# Side-chain replacements in a nanobody designed against an ATP-dependent zinc protease

The site on this ATP-dependent zinc protease from Alteromonadales mixes aromatic, proline and aliphatic side chains with acidic and basic ones. A binder must cover the nonpolar surface while leaving nearby polar groups either paired or open to water. All structures and binding outcomes described here are computed, and none is measured.

Target sequence: MTQKKIVGAVEWCDLPALFITDLNVRVDTGAATSSLHVDNIEEIEVDEELWISFDIHPDIYNVDKVVRSKAKVEGQKRVKSSTATREKRYVIVTPIIMDGVEWEIQLTLTDRSEMTYMMLLGREAMSGRFIVDPEHDFLLTSKD

Starting nanobody sequence: EVQLVESGGGLVQAGGSLRLSCVASGIELDEDGTAWYRQPPGNERDWVATILLGKKYYADSVKGRFTVSRDNAKNTLYLQMNSLEPEDTATYYCWDLDNVIWGQGTLVTVSS

Numbering is sequential along each chain and follows no antibody scheme. Each mutant is made from, and compared with, the current lead, initially the starting nanobody. All replacements are in the binder.

(1) The first mutant combines Gly33 to Trp in CDR1 with Tyr58 to Arg in CDR2. The original residues only graze target Phe19 and Glu102, respectively. The pair is expected to weaken the complex greatly and is discarded. No reliable bound arrangement emerges, and the effects of the two replacements cannot be separated.

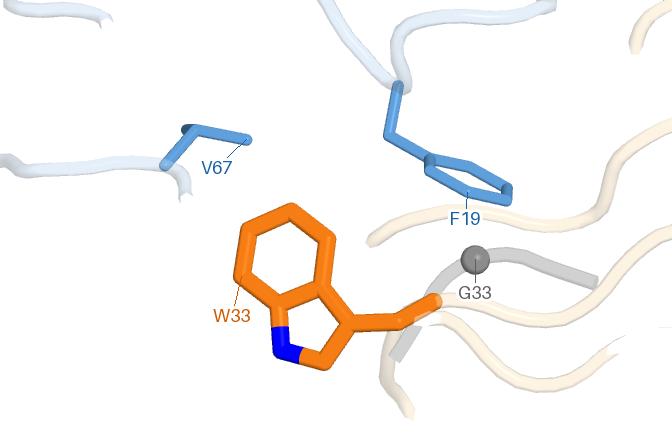
Gly33 to Trp is shown near target Phe19 and Val67, with the old side chain gray, the new one orange and target residues blue. These views use one predicted model apiece and draw its polar contacts as dashes; the description keeps to bonds found in a majority of the models.

(2) Thr34 to Leu alters a CDR1 residue in marginal contact with target Phe19. This mutant is predicted to bind far more loosely than the current lead and is set aside. Its placement is uncertain, and so slight an original contact does not explain the loss.

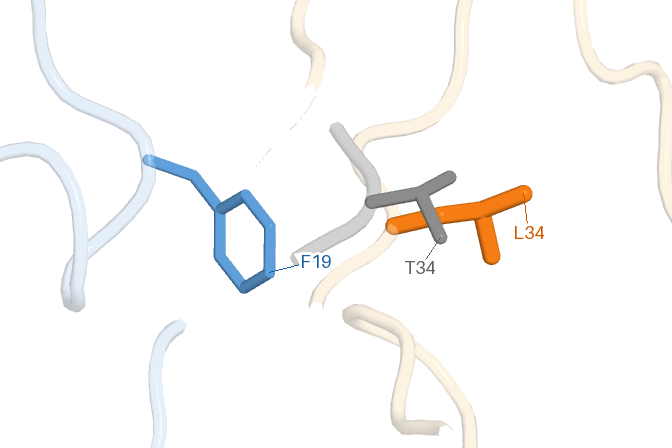
Thr34 to Leu is shown with target Phe19.

(3) Gly33 to Tyr is paired with Lys55 to Arg in CDR2. Gly33 brushes target Phe19, while Lys55 forms a salt bridge with target Asp22 and lies near the like charge of target Lys143. The computed result is much poorer binding, and neither replacement is kept. No dependable complex is obtained. Arginine preserves the charge, so added bulk at position 33 is the likelier cause, although it is not isolated here.

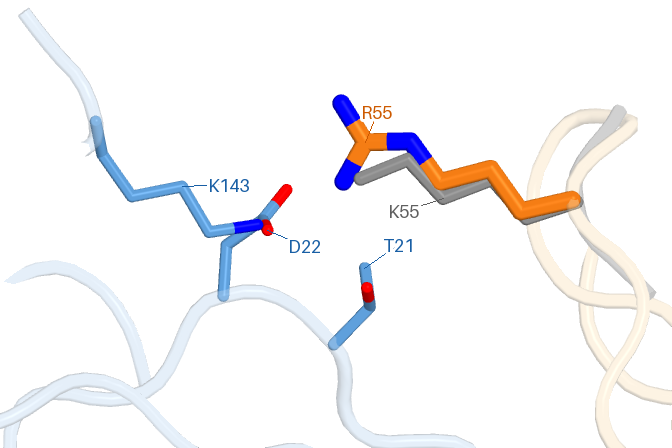
Lys55 to Arg is overlaid on the earlier design's pose, with target Thr21, Asp22 and Lys143.

(4) Tyr57 to Phe removes the hydroxyl from a CDR2 residue that rests against target Asp14, Pro16 and Ile97 and hydrogen-bonds to Thr21. In this binder, the replacement boosts predicted binding, and the mutant becomes the current lead. Phe57 keeps the packing without the hydrogen bond. Elsewhere, binder Lys55 is no longer close to target Lys143, and binder Trp95 loses contact with target Phe19. The hydroxyl's bond may not have repaid the cost of taking it out of water.

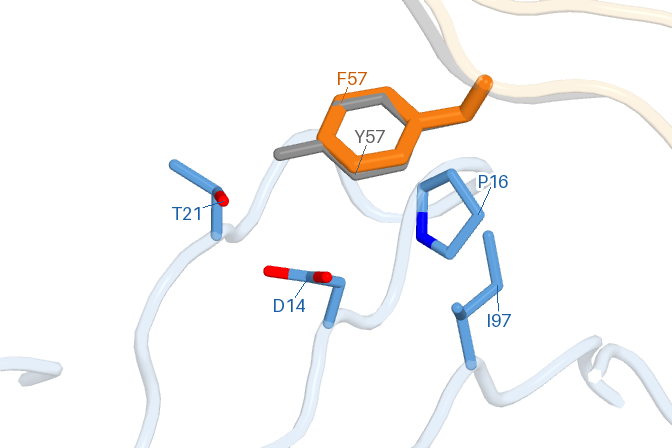
Tyr57 to Phe is shown with target Asp14, Pro16, Thr21 and Ile97.

(5) Thr34 to Leu is now made in the Phe57 background, where the threonine still only skims target Phe19. The replacement weakens modelled binding and is not retained. Leu34 makes equally little contact, although binder Trp102 newly meets target Val46. The contacts do not account for the result; β-branched threonine may better support the local backbone.

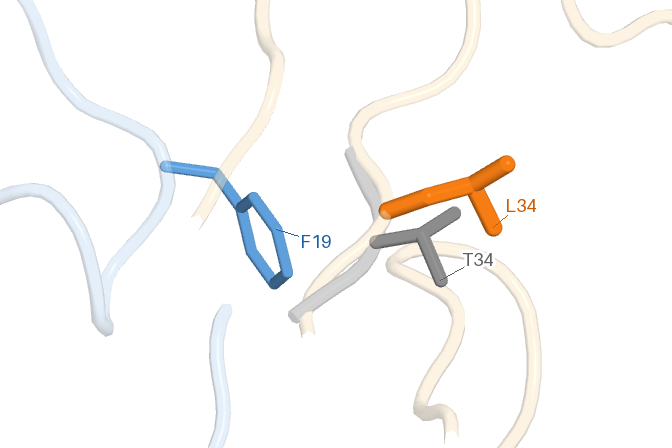
Thr34 to Leu is shown beside target Phe19.

(6) Phe57 to Tyr is combined with Trp95 to Leu in CDR3. Phe57 covers target Asp14, Pro16 and Ile97, and Trp95 lies against target Trp51. Adding both replacements is predicted to make binding much weaker, so the current lead stands. The mutant cannot be placed reliably. Because the starting design docks with Tyr57, loss of the large ring at position 95 probably contributes.

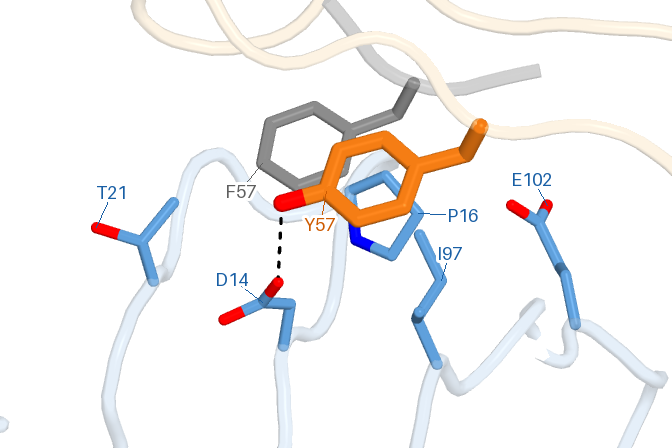
Phe57 to Tyr is shown with target Asp14, Pro16, Thr21, Ile97 and Glu102.

(7) Thr50 to Glu changes a CDR2 residue that hydrogen-bonds to the backbone of target Pro16 and fits against Pro16 and Phe19. It is expected to weaken the complex severely and is dropped. No clear binding mode remains. Glutamate would likely push a charge into nonpolar surroundings, and its carboxylate cannot donate a hydrogen bond as a hydroxyl can.

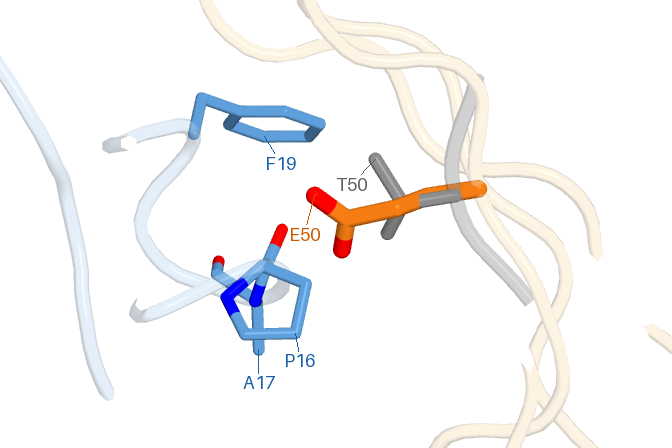
Thr50 to Glu is overlaid on the earlier design's pose, with target Pro16, Ala17 and Phe19.

(8) Leu52 to Tyr enlarges a CDR2 side chain that touches target Phe19, Ile20 and Thr21. Predicted binding is about on par with the current lead, which keeps leucine. Tyr52 contacts Phe19 and Thr21 but not Ile20, while binder Phe57 gains target Thr21 and binder Trp95 regains target Phe19. The gains and losses may roughly cancel.

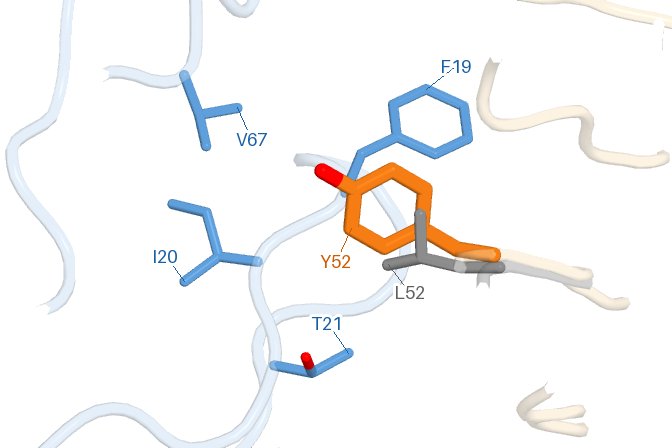
Leu52 to Tyr is shown with target Phe19, Ile20, Thr21 and Val67.

(9) Phe57 to Ser removes the ring lying across target Asp14, Pro16 and Ile97. The prediction is much poorer binding, and phenylalanine stays. The mutant has no well-defined position on the target, plausibly because serine is too short and polar to cover this patch.

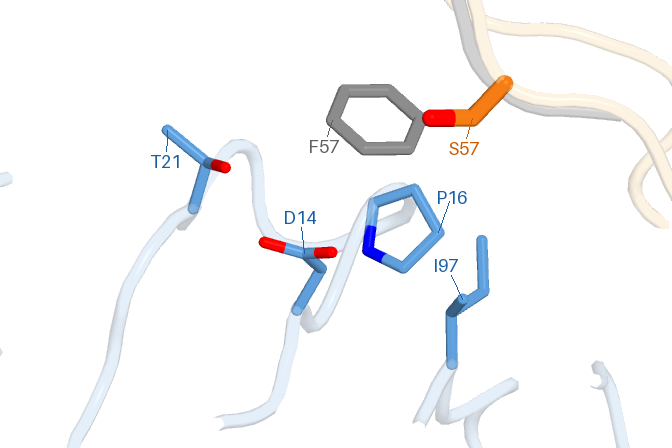
Phe57 to Ser is overlaid on the earlier design's pose, with target Asp14, Pro16, Thr21 and Ile97.

(10) Gly33 to Leu adds a side chain where the binder only just reaches target Phe19. In this binder, it sharply reduces computed binding and is rejected. No trustworthy complex forms in the model. This single replacement suggests that position 33 lacks room for bulk or needs a backbone conformation that favors glycine.

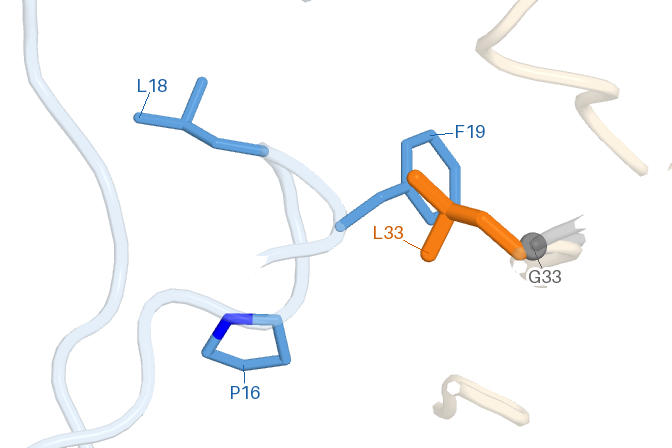
Gly33 to Leu is overlaid on the earlier design's pose, with target Pro16, Leu18 and Phe19.

(11) Leu97 to Ile moves the branch point of a CDR3 residue that contacts target Phe19 and hydrogen-bonds through its backbone to target Lys70. It leaves predicted binding essentially unchanged and is not adopted. Ile97 keeps those interactions and also touches target Arg68, suggesting that the two isomers fill the space comparably.

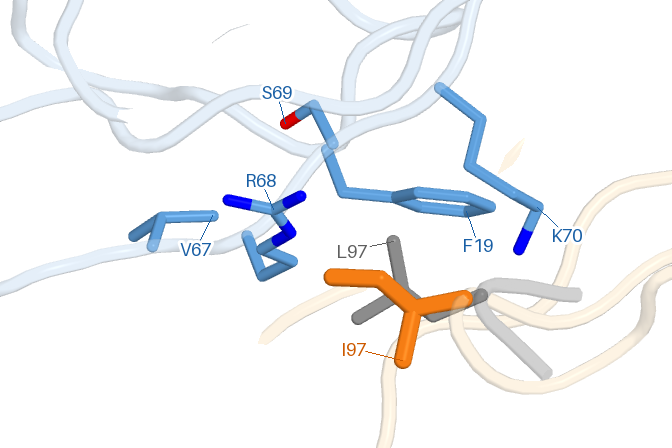
Leu97 to Ile is shown with target Phe19, Val67, Arg68, Ser69 and Lys70.

(12) Trp95 to Ile replaces the indole that meets target Trp51. This is expected to make binding far weaker, so tryptophan remains. The bound geometry is unresolved. As with the mutant containing Leu95, a smaller aliphatic group probably cannot supply the broad surface of the ring.

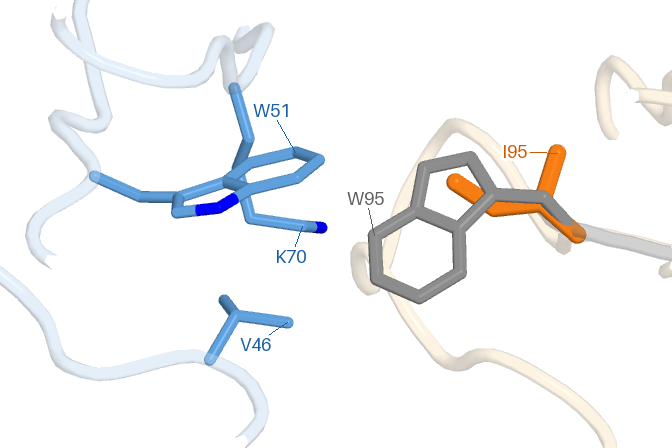
Trp95 to Ile is overlaid on the earlier design's pose, with target Val46, Trp51 and Lys70.

(13) Gly54 to Asp in CDR2 accompanies Val100 to Ala in CDR3. Gly54 has no persistent target contact, and Val100 lightly touches target Glu45, Val46 and Asp47. The pair is expected to strengthen the complex, and both enter the current lead. Ala100 now sits against target Lys70, Asp54 has no steady partner on the target, and binder Leu52 loses target Ile20. The smaller alanine may let CDR3 settle more closely, but neither replacement can be credited alone.

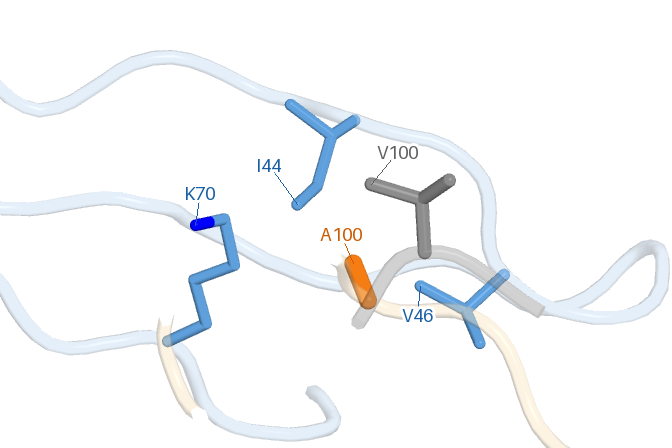
Val100 to Ala is shown with target Ile44, Val46 and Lys70.

(14) Leu97 to Phe introduces a ring where leucine contacts target Phe19 and Ser69 and bonds through its backbone to Lys70. The mutant is predicted to bind much more loosely than the current lead and is discarded. It adopts no convincing orientation. Since isoleucine is tolerated, the ring may simply be too large beside the target strand.

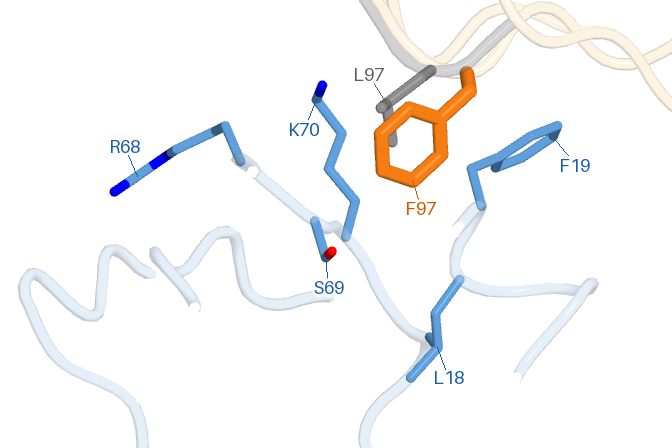
Leu97 to Phe is shown with target Leu18, Phe19, Arg68, Ser69 and Lys70.

(15) Gly33 to Tyr is combined with Phe57 to Leu. Gly33 grazes target Phe19, and Phe57 covers target Asp14, Pro16 and Ile97. The modelled outcome is far poorer binding, and neither is carried forward. The binder shifts, with Tyr33 meeting target Pro16, Ala17 and Phe19 and Leu57 keeping only Asp14 and Ile97. Binder Asp32 gains target Phe19, and binder Tyr37 touches and hydrogen-bonds to target Glu102. However, binder Ala35 leaves Phe19, and binder Trp47 leaves Pro16 and Ala17. Tyr33 may displace these better-fitting residues, though Leu57 could share responsibility.

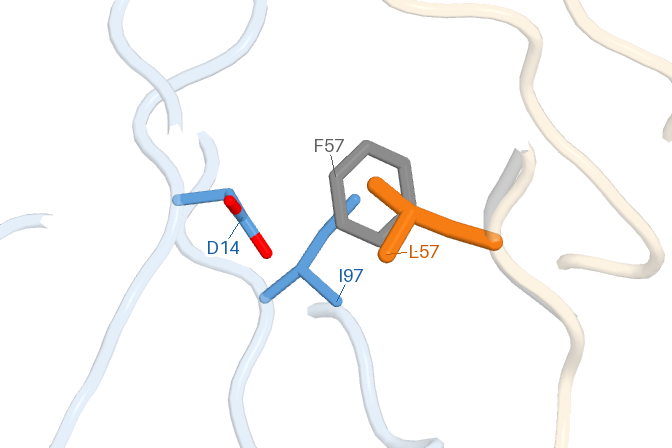
Phe57 to Leu is shown with target Asp14 and Ile97, with the old binder overlaid on the new pose.

(16) Leu97 to Asn puts an amide in place of the hydrocarbon that touches target Phe19 and Ser69, at a residue whose backbone bonds to target Lys70. In this binder, it boosts predicted binding, and the mutant becomes the current lead. Asn97 loses the Ser69 contact, keeps the others, and adds hydrogen bonds to the backbone of target Arg68 and Lys70. It probably succeeds by satisfying that strand's polar groups while staying close to leucine in size.

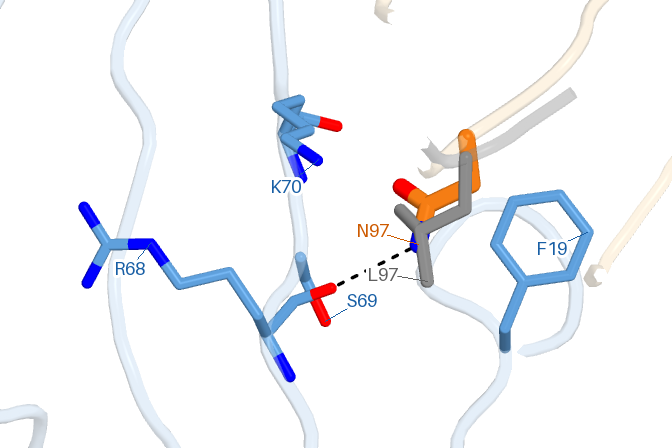
Leu97 to Asn is shown with target Phe19, Arg68, Ser69 and Lys70.

The best design overall carries Gly54 to Asp, Tyr57 to Phe, Leu97 to Asn and Val100 to Ala. It is predicted to bind far better than the starting nanobody, and its interface is modelled with confidence.

Final sequence: EVQLVESGGGLVQAGGSLRLSCVASGIELDEDGTAWYRQPPGNERDWVATILLDKKFYADSVKGRFTVSRDNAKNTLYLQMNSLEPEDTATYYCWDNDNAIWGQGTLVTVSS

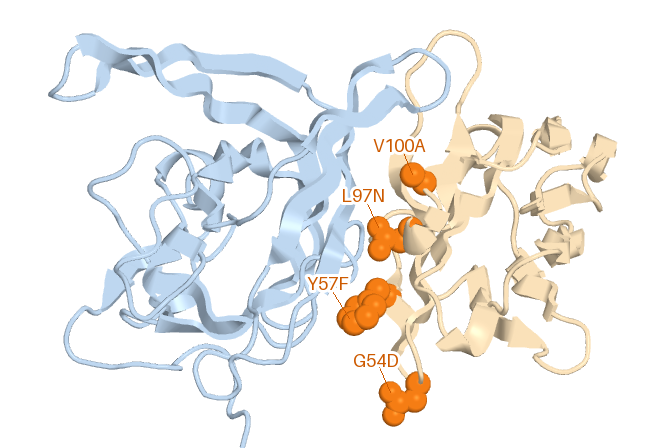
The whole final complex is shown with the target pale blue, the binder pale orange and side chains that differ from the start as orange spheres.

The predictions favor aromatic cover for this target's nonpolar patches, with binder Phe57 over target Pro16 and Ile97 and binder Trp95 against target Phe19, Val46 and Trp51. They also favor compact, neutral hydrogen-bonding side chains where the target backbone is accessible, namely binder Thr50 and Asn97. Binder position 52 accepts leucine or tyrosine, while Asp54 and Ala100 are supported only as a pair. Binder Ala35, Trp47 and Trp102 add packing, Asp60 and Lys63 add hydrogen bonds, and Lys55 pairs with target Asp22, although none is varied alone. The predictions disfavor bulk at binder position 33, leucine at 34, glutamate at 50, loss of the ring at 57 or 95, and phenylalanine at 97.